Tuning a minibinder against a mobile element protein from Bacilli

The chemical problem at this site is that aromatic and aliphatic side chains lie among polar and charged ones, across helices, strands and loops. A binder has to cover greasy surface without burying polar groups that have no partner. Here the target was a mobile element protein from Bacilli, possibly a single domain of it, and the binder was a helical design of 67 residues. All structures were computed, and every change in binding is a prediction rather than a measurement.

Target sequence: MAPNLLQRNFTASAPNQKWVTNITYIQYGSSTMYLSTIMDLFNNEIVAYKMYDHQQTTLVIDTLKEALEMRGNPEGVIIHSDQGSVYTSYAYQDLVKENHLVSSMSRRGNCWDNAVIESFHSNIKSEEFQYVKFNSMQNIHVVEKVNEYMRYYH

Starting binder: QSFFESIFSEFGGNPLAFFAVLILGLQEYIKEEERRSGGSRDREESRELLRKVARFIRDALDFLRRQ

Predicted structure:
């Protein structure tokens, strides 16, 4: 089990020092889409993403491979996740080690370790706290604009 | 790409706020599409909606990468 290397330090002074990764569940009728993301904590930039109709290990492996390609295979990056089974899998951990990254994981029951990426993913679930942070008139107009955009750009 | 630029600027060029509000809007779109179908959408129609959703997310994230 990888140690928690962030230890309440969710800031980075340069790109490719600390990445966080998580899976967001987007429910659609009786189906679920799974959005895997990797975010660079230097500027909260989404480095890579994949969205599949399953959450098997290939989802997170493919996301990490894309991040490595996009950033030129940086070494020594701390990549932080929760203790989900895909992140504790040998396939994922072997990829992390083979590419000279450093695995970091939240301790069980410690939500502070993932606060930044949990804040990001909570907006996807329409969490009330994040909704209140934005001007509600702006949020309503954006939701309407997205709805219209999706109808026209099939 | 003026759609994403317009939204991005409304939230002060904040990538987190931009993506979060777009996903919120996308979730409302999905709910409305389910309501419009009456819950009886066949598998091909469901795959088309998922493809469209995936395309939207890809385009939004690709926009963020260019900023």
């Amino acid at each position: 089990m990888a140690p928690n290397l962030l230890q309440r330090n969710f800031t980075a002074s340069a790109p490719n020092q600390k990445w966080v990764t998580n899976i967001t569940y987007i429910q659609y009728g009786s189906s679920t889409m799974y959005l895997s993301t990797i975010m660079d904590l230097f500027n909260n930039e989404i480095v890579a993403y994949k969205m599949y109709d399953h959450q098997q290990t290939t989802l997170v492996i493919d996301t990490l491979k894309e991040a490595l390609e996009m950033r030129g295979n940086p070494e020594g990056v701390i990549i932080h996740s929760d203790q989900g089974s895909v992140y504790t899998s040998y396939a994922y951990q072997d990829l992390v080690k083979e590419n000279h990254l450093v695995s970091s994981m939240s301790r069980r029951g410690n939500c502070w370790d993932n606060a930044v990426i949990e804040s990001f993913h909570s907006n996807i679930k329409s969490e009330e706290f994040q909704y209140v942070k934005f001007n509600s008139m702006q949020n309503i107009h954006v939701v309407e604009k997205v709805n219209e955009y999706m109808r026209y750009y099939h | 790409q003026s759609f994403f630029e317009s939204i991005f600027s409304e939230f002060g060029g904040n990538p987190l706020a931009f993506f979060a509000v777009l996903i919120l809007g996308l979730q409302e779109y999905i709910k409305e599409e389910e309501r419009r179908s009456g819950g009886s959408r066949d598998r091909e129609e469901s795959r088309e909606l998922l493809r469209k959703v995936a395309r939207f997310i890809r385009d939004a994230l690709d926009f963020l990468r260019r900023q």

Each step mutated the best design so far and was compared with it. The starting binder could not be placed reliably on the target, so none of its residues had known partners.

The first step made Phe3Tyr in the binder's first helix and Tyr29Ile in its second. Predicted binding was reduced, and the placement stayed uncertain. One mutation added a hydroxyl and the other traded a ring for a branched side chain less suited to helices, but their effects could not be separated.

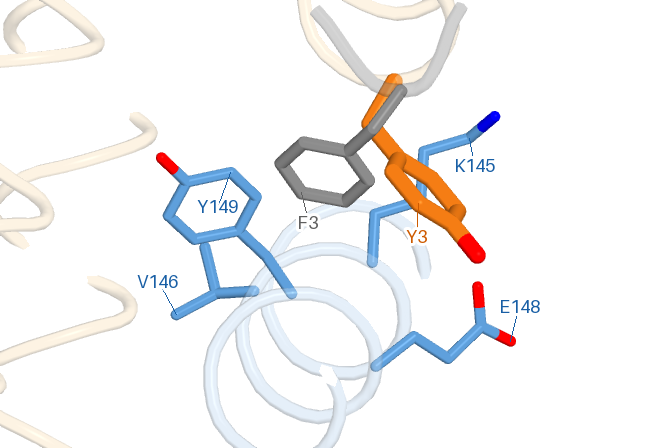
Phe3Tyr with target Lys145, Val146, Glu148 and Tyr149; close-ups show the old side chain in gray, the new one in orange and target residues in blue. Only one of the repeated predictions is pictured each time, with dashes for its possible hydrogen bonds; the text goes by what most predictions agree on, which may be fewer bonds.

Step two changed the same tyrosine alone, as Tyr29Gln. This was predicted to weaken binding. No dependable pose emerged, though the result suggested that a flexible amide was a poor substitute for the broad ring.

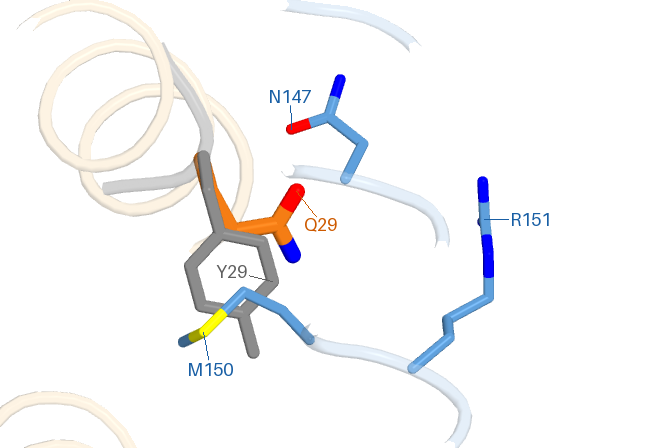
Tyr29Gln with target Asn147, Met150 and Arg151.

Step three combined Ile30Lys and Glu32Tyr in the second helix with Arg55Leu in the third. Predicted binding was reduced. Charge and hydrophobic surface had both been rearranged, and without a settled pose the cause was unclear.

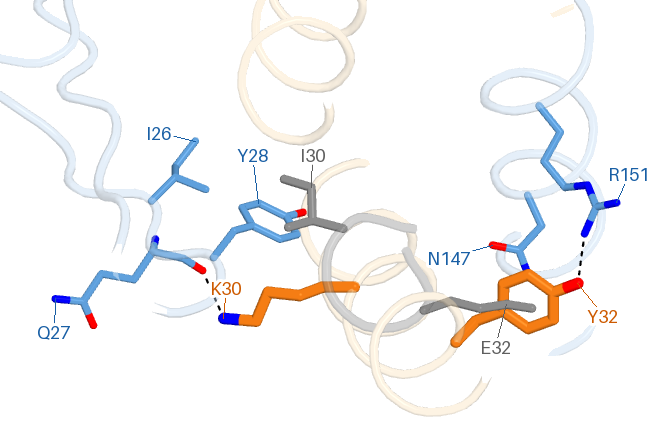
Ile30Lys and Glu32Tyr with target Ile26, Gln27, Tyr28, Asn147 and Arg151.

Step four paired Phe4Leu in the first helix with Arg36Lys in the second. Predicted binding was essentially unchanged, and the pair was not kept. The binder remained unplaced, and retaining a hydrophobe and a positive charge may simply have altered little.

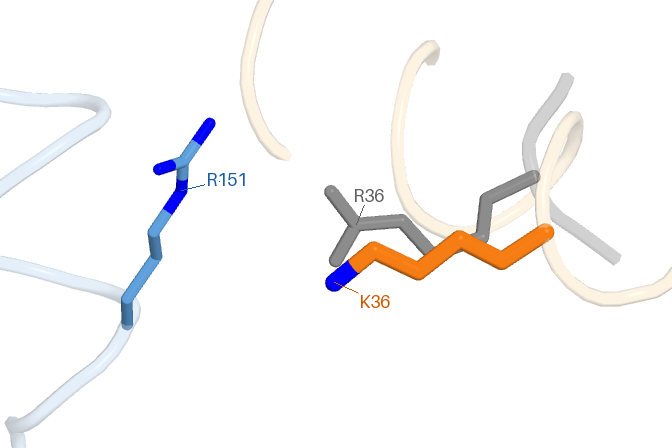
Arg36Lys with target Arg151.

In step five, the second helix received Leu24Met, Tyr29Leu and Glu32Met. The set was predicted to weaken binding, again with no reliable contacts. Designs with isoleucine, glutamine or leucine at binder position 29 had now all fared worse. That hinted at a need for the ring, although only glutamine was tested alone.

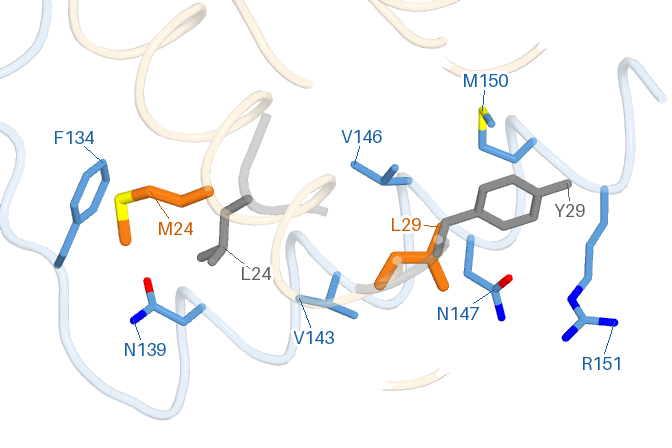
Leu24Met and Tyr29Leu with target Phe134, Asn139, Val143, Val146, Asn147, Met150 and Arg151.

Step six made one mutation in each helix: Phe3Tyr, Gln27Pro and Phe56Met. Predicted binding was reduced and the pose stayed doubtful. Proline lacks the backbone NH that a helix needs, which made it a plausible culprit, but the other mutations could also have contributed.

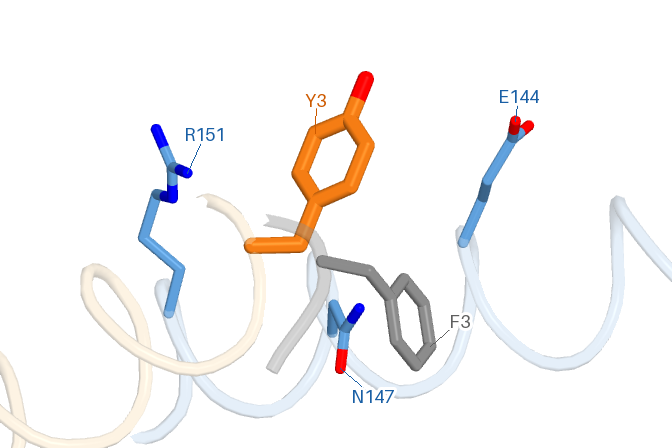
Phe3Tyr with target Glu144, Asn147 and Arg151, the old binder laid onto the new pose.

Step seven tried Glu10Leu, replacing an acid in the first helix with a hydrophobe. It left predicted binding about the same and was set aside. The extra greasy surface did not settle the binder's position.

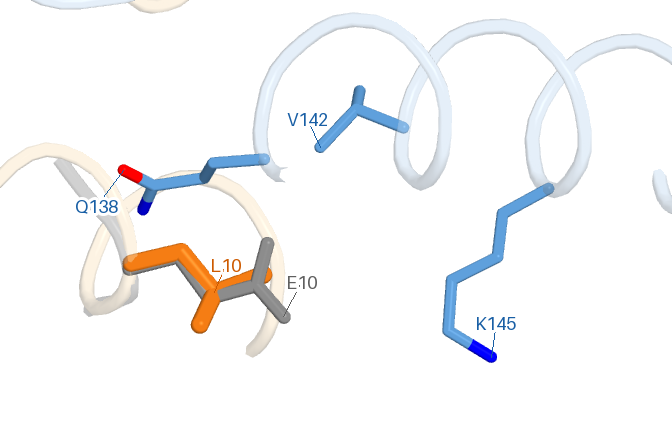
Glu10Leu with target Gln138, Val142 and Lys145.

Step eight was Leu50Phe, in the third helix, where the leucine had no established partner. Predicted binding improved, and this became the best design so far. The binder now adopted a credible pose, with its Phe50 against target Tyr28 and Met33. Aromatic rings pair well with both tyrosine and methionine, so the larger, flatter side chain probably supplied an anchor. With nothing else mutated, the gain belonged to this substitution.

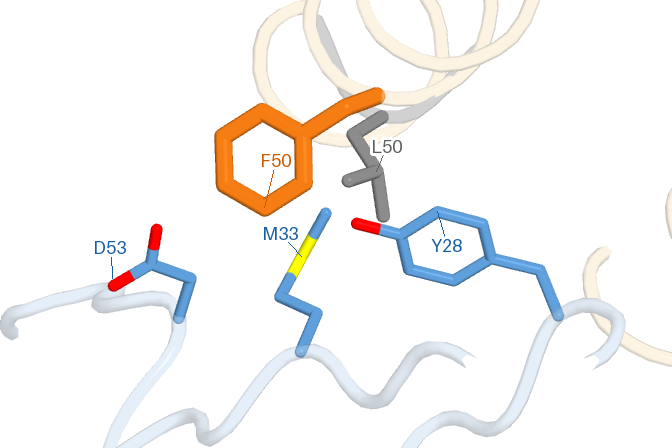
Leu50Phe with target Tyr28, Met33 and Asp53.

Step nine added Phe19Glu, Glu34Ile and Leu61Phe to that design. In the second helix, Phe19 had rested on target Leu35, Val116 and Phe120, while Glu34 had touched target Tyr28 and hydrogen bonded to the backbone of Gly29. In the third, Leu61 had lain against target Leu35, Ile46 and Tyr49. Predicted binding was reduced, and the pose became unreliable again. Putting a carboxylate among hydrophobes at binder position 19 was a likely cost, as was removing the hydrogen-bonding side chain at 34.

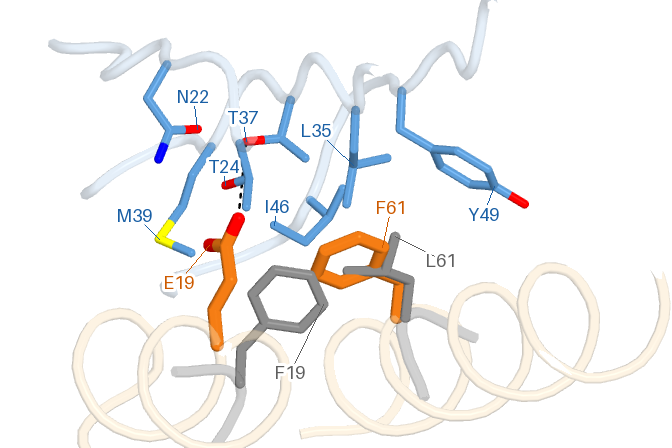
Leu61Phe and Phe19Glu with target Asn22, Thr24, Leu35, Thr37, Met39, Ile46 and Tyr49.

Step ten tested Leu16Gln and Leu61Tyr. The binder's Leu16, in the second helix, had contacted target Phe120 and Ile124, and Leu61 had occupied the patch just described. The pair was predicted to weaken binding, and the binder lost its defined placement. Both mutations brought polar groups to nonpolar surfaces, so either could have paid a price for shedding water without finding a partner.

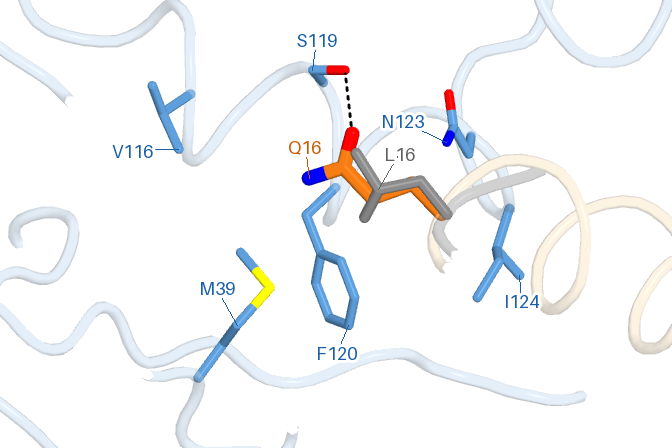
Leu16Gln with target Met39, Val116, Ser119, Phe120, Asn123 and Ile124.

Step eleven combined Pro15Arg with Leu61Phe. Pro15, early in the second helix, had only grazed target Asn44, while Leu61 still sat on Leu35, Ile46 and Tyr49. Predicted binding improved, and both mutations were carried forward. Phe61 kept the leucine's partners, and Arg15 brushed target Asn43, Asn44 and Glu45, although the binder's Arg65 lost contact with target Tyr49. The ring may have filled its patch better, and the arginine may have benefited from the nearby acid. Neither was isolated, but Phe61 was evidently tolerated, pointing suspicion at its companions in step nine.

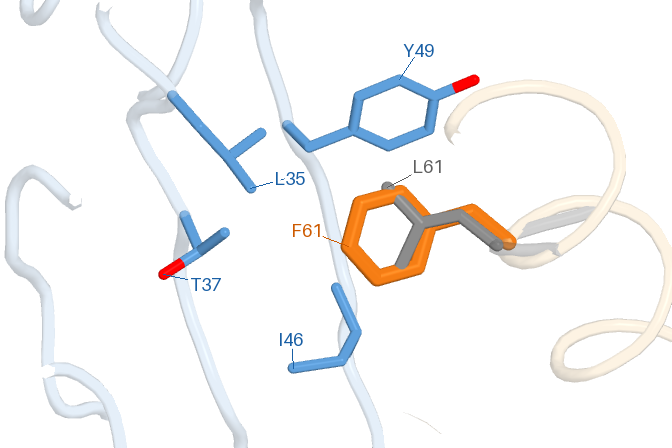
Leu61Phe with target Leu35, Thr37, Ile46 and Tyr49.

Step twelve reversed a charge with Arg36Asp. The binder's Arg36 had been close to another positive side chain, target Arg151. Predicted binding was unchanged, so the arginine stayed. Asp36 found no lasting partner, and the binder's Phe11 and Ala17 slipped off target Phe134. Any relief from repulsion may have been offset by lost packing, or this position may have mattered little, as the earlier design with lysine also suggested.

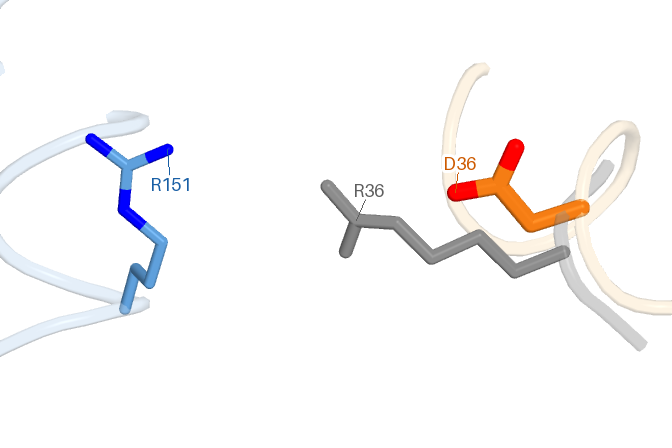
Arg36Asp with target Arg151.

Step thirteen made Leu16Ile, along with Ser46Glu and Arg55Ala in the third helix. In the current pose, Leu16 had touched target Met39 and Asn44, and Ser46 had scarcely reached target Tyr28. Arg55 had leaned on target Tyr153, bonded to it through its own backbone, and hydrogen bonded to the backbone of His154. The set was predicted to strengthen binding and became the best design so far.

Glu46 now hydrogen bonded to target Ser30, including its backbone, and to Ser31. Ile16 retained only Asn44, while Ala55 kept the Tyr153 interactions and gave up His154. Glutamate reaches farther than serine and readily accepts hydrogen bonds, making it the most visible explanation, though it was never tested alone.

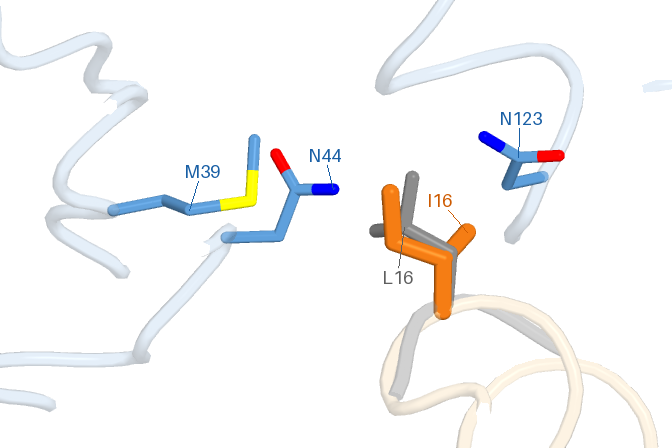
Leu16Ile with target Met39, Asn44 and Asn123.

Step fourteen brought Leu24Glu and Gln27Arg to the second helix. Leu24 had packed against target Val143, and Gln27 had made only glancing contact with target Lys125. Predicted binding improved by a large margin, and both were kept.

Arg27 hydrogen bonded to the backbone of target Tyr25, whereas Glu24 hardly touched Val143. Elsewhere, the binder's Ile16 gained contact with target Met39 and its Glu46 with target Tyr28, while its Tyr29 left target Arg151. Arginine's long, donor-rich side chain suits an exposed backbone carbonyl and may have helped seat the helix. Still, the contacts did not fully explain so large a gain, or divide it between the mutations.

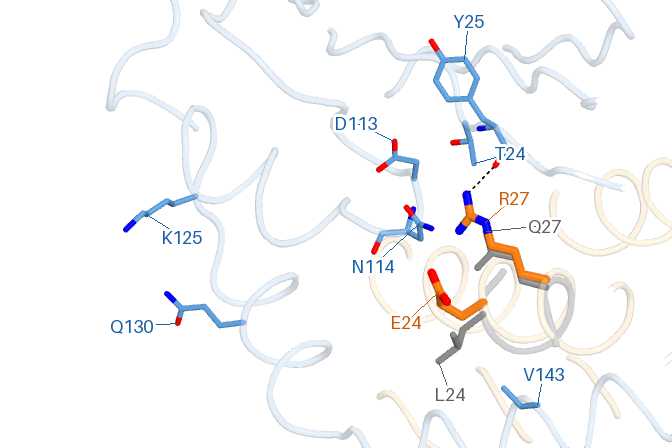
Leu24Glu and Gln27Arg with target Thr24, Tyr25, Asp113, Asn114, Lys125, Gln130 and Val143.

Step fifteen tried Glu10Ala, with Leu49Val and Arg58Ser in the third helix. Glu10 had formed a salt bridge with target Lys145 and bonded through its backbone to Gln138. Leu49 had rested on target Tyr28, and Arg58 on target Tyr49. Predicted binding was reduced.

Ala10 preserved the backbone bond but lost the salt bridge. Val49 still reached Tyr28, and Ser58 replaced packing on Tyr49 with a hydrogen bond. The binder's Glu34 gained a bond to the backbone of target Gly29, but Glu46 lost one to target Ser30, and Phe50 drew away from target Asp53. The shorter side chains probably loosened the fit.

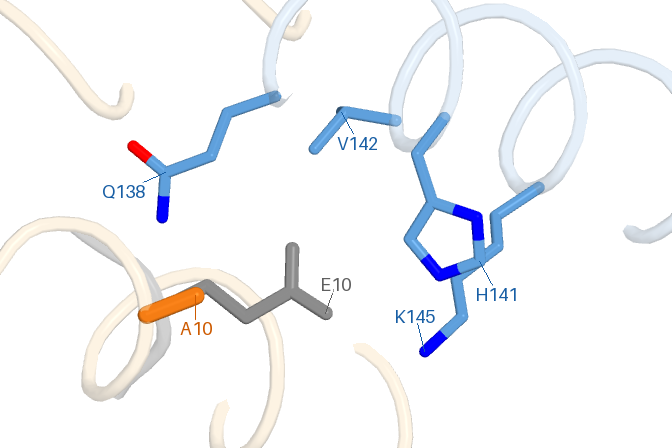
Glu10Ala with target Gln138, His141, Val142 and Lys145.

Step sixteen combined Ala20Gln with Leu49Val and Arg58Ser. Ala20, in the second helix, had no consistent target partner, while Leu49 and Arg58 had lain on the tyrosines as before. This combination was also predicted to weaken binding.

Gln20 just brushed target Ile124, Val49 stayed on Tyr28, and Ser58 again bonded to Tyr49. The binder's Glu34 and Arg41 picked up target Tyr28, but Glu46 lost its bonds to target Ser30, and Phe50 lost target Tyr52. Because Glu10 was intact here, the shared mutations at 49 and 58 became the likeliest source of both setbacks, perhaps by unsettling the third helix.

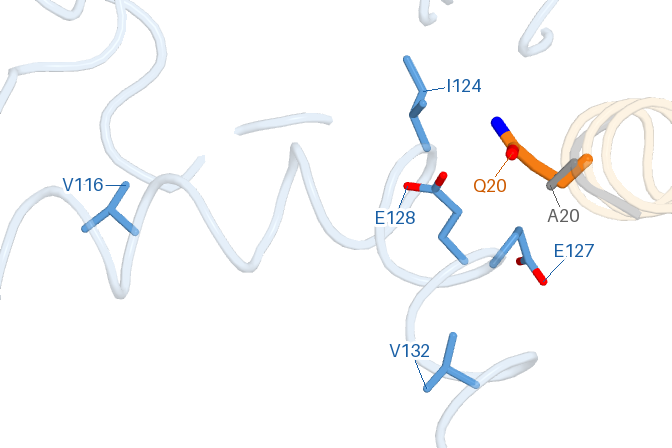
Ala20Gln with target Val116, Ile124, Glu127, Glu128 and Val132.

The best design overall came from step fourteen and carried Pro15Arg, Leu16Ile, Leu24Glu, Gln27Arg, Ser46Glu, Leu50Phe, Arg55Ala and Leu61Phe. Its predicted binding was greatly improved over the start, and its interface was modelled with confidence.

Final binder: QSFFESIFSEFGGNRIAFFAVLIEGLREYIKEEERRSGGSRDREEERELFRKVAAFIRDAFDFLRRQ

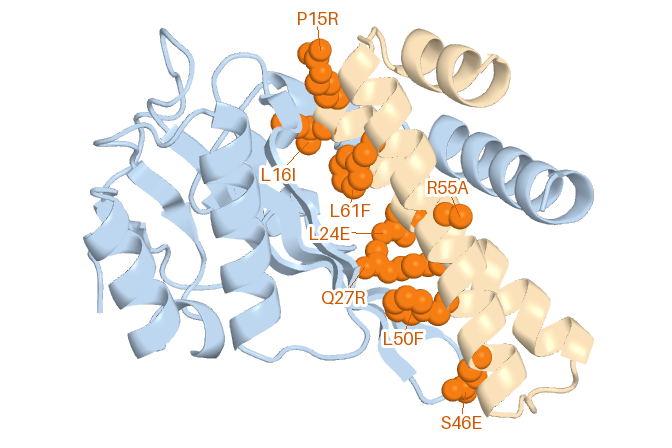
The whole final complex, with the target pale blue, the binder pale orange and side chains that differ from the start as orange spheres.

The predictions favored a binder that covered the target's strands with large hydrophobes. The clearest case was phenylalanine at binder position 50, which finished against target Tyr28, Met33, Tyr52 and Asp53. Binder Phe19, Ile57 and Phe61 gathered around target Leu35, and Ile16 met target Met39 and Phe120. On the target's helical side, binder Phe3, Tyr29 and Phe56 laid rings over the stretch from Lys145 to Met150, while Ile7, Phe11 and Val21 covered Val142.

Long polar side chains were favored where they could reach a partner: binder Glu46 at target Ser30 and Ser31, Arg27 and Arg15 at the backbones of target Tyr25 and Asn43, and Glu10 at target Lys145. The predictions argued against removing the ring at binder position 29. More tentatively, since these mutations came in groups, they also disfavored polar groups at 16, 19 and 61, proline at 27, and shortening Leu49 and Arg58 together.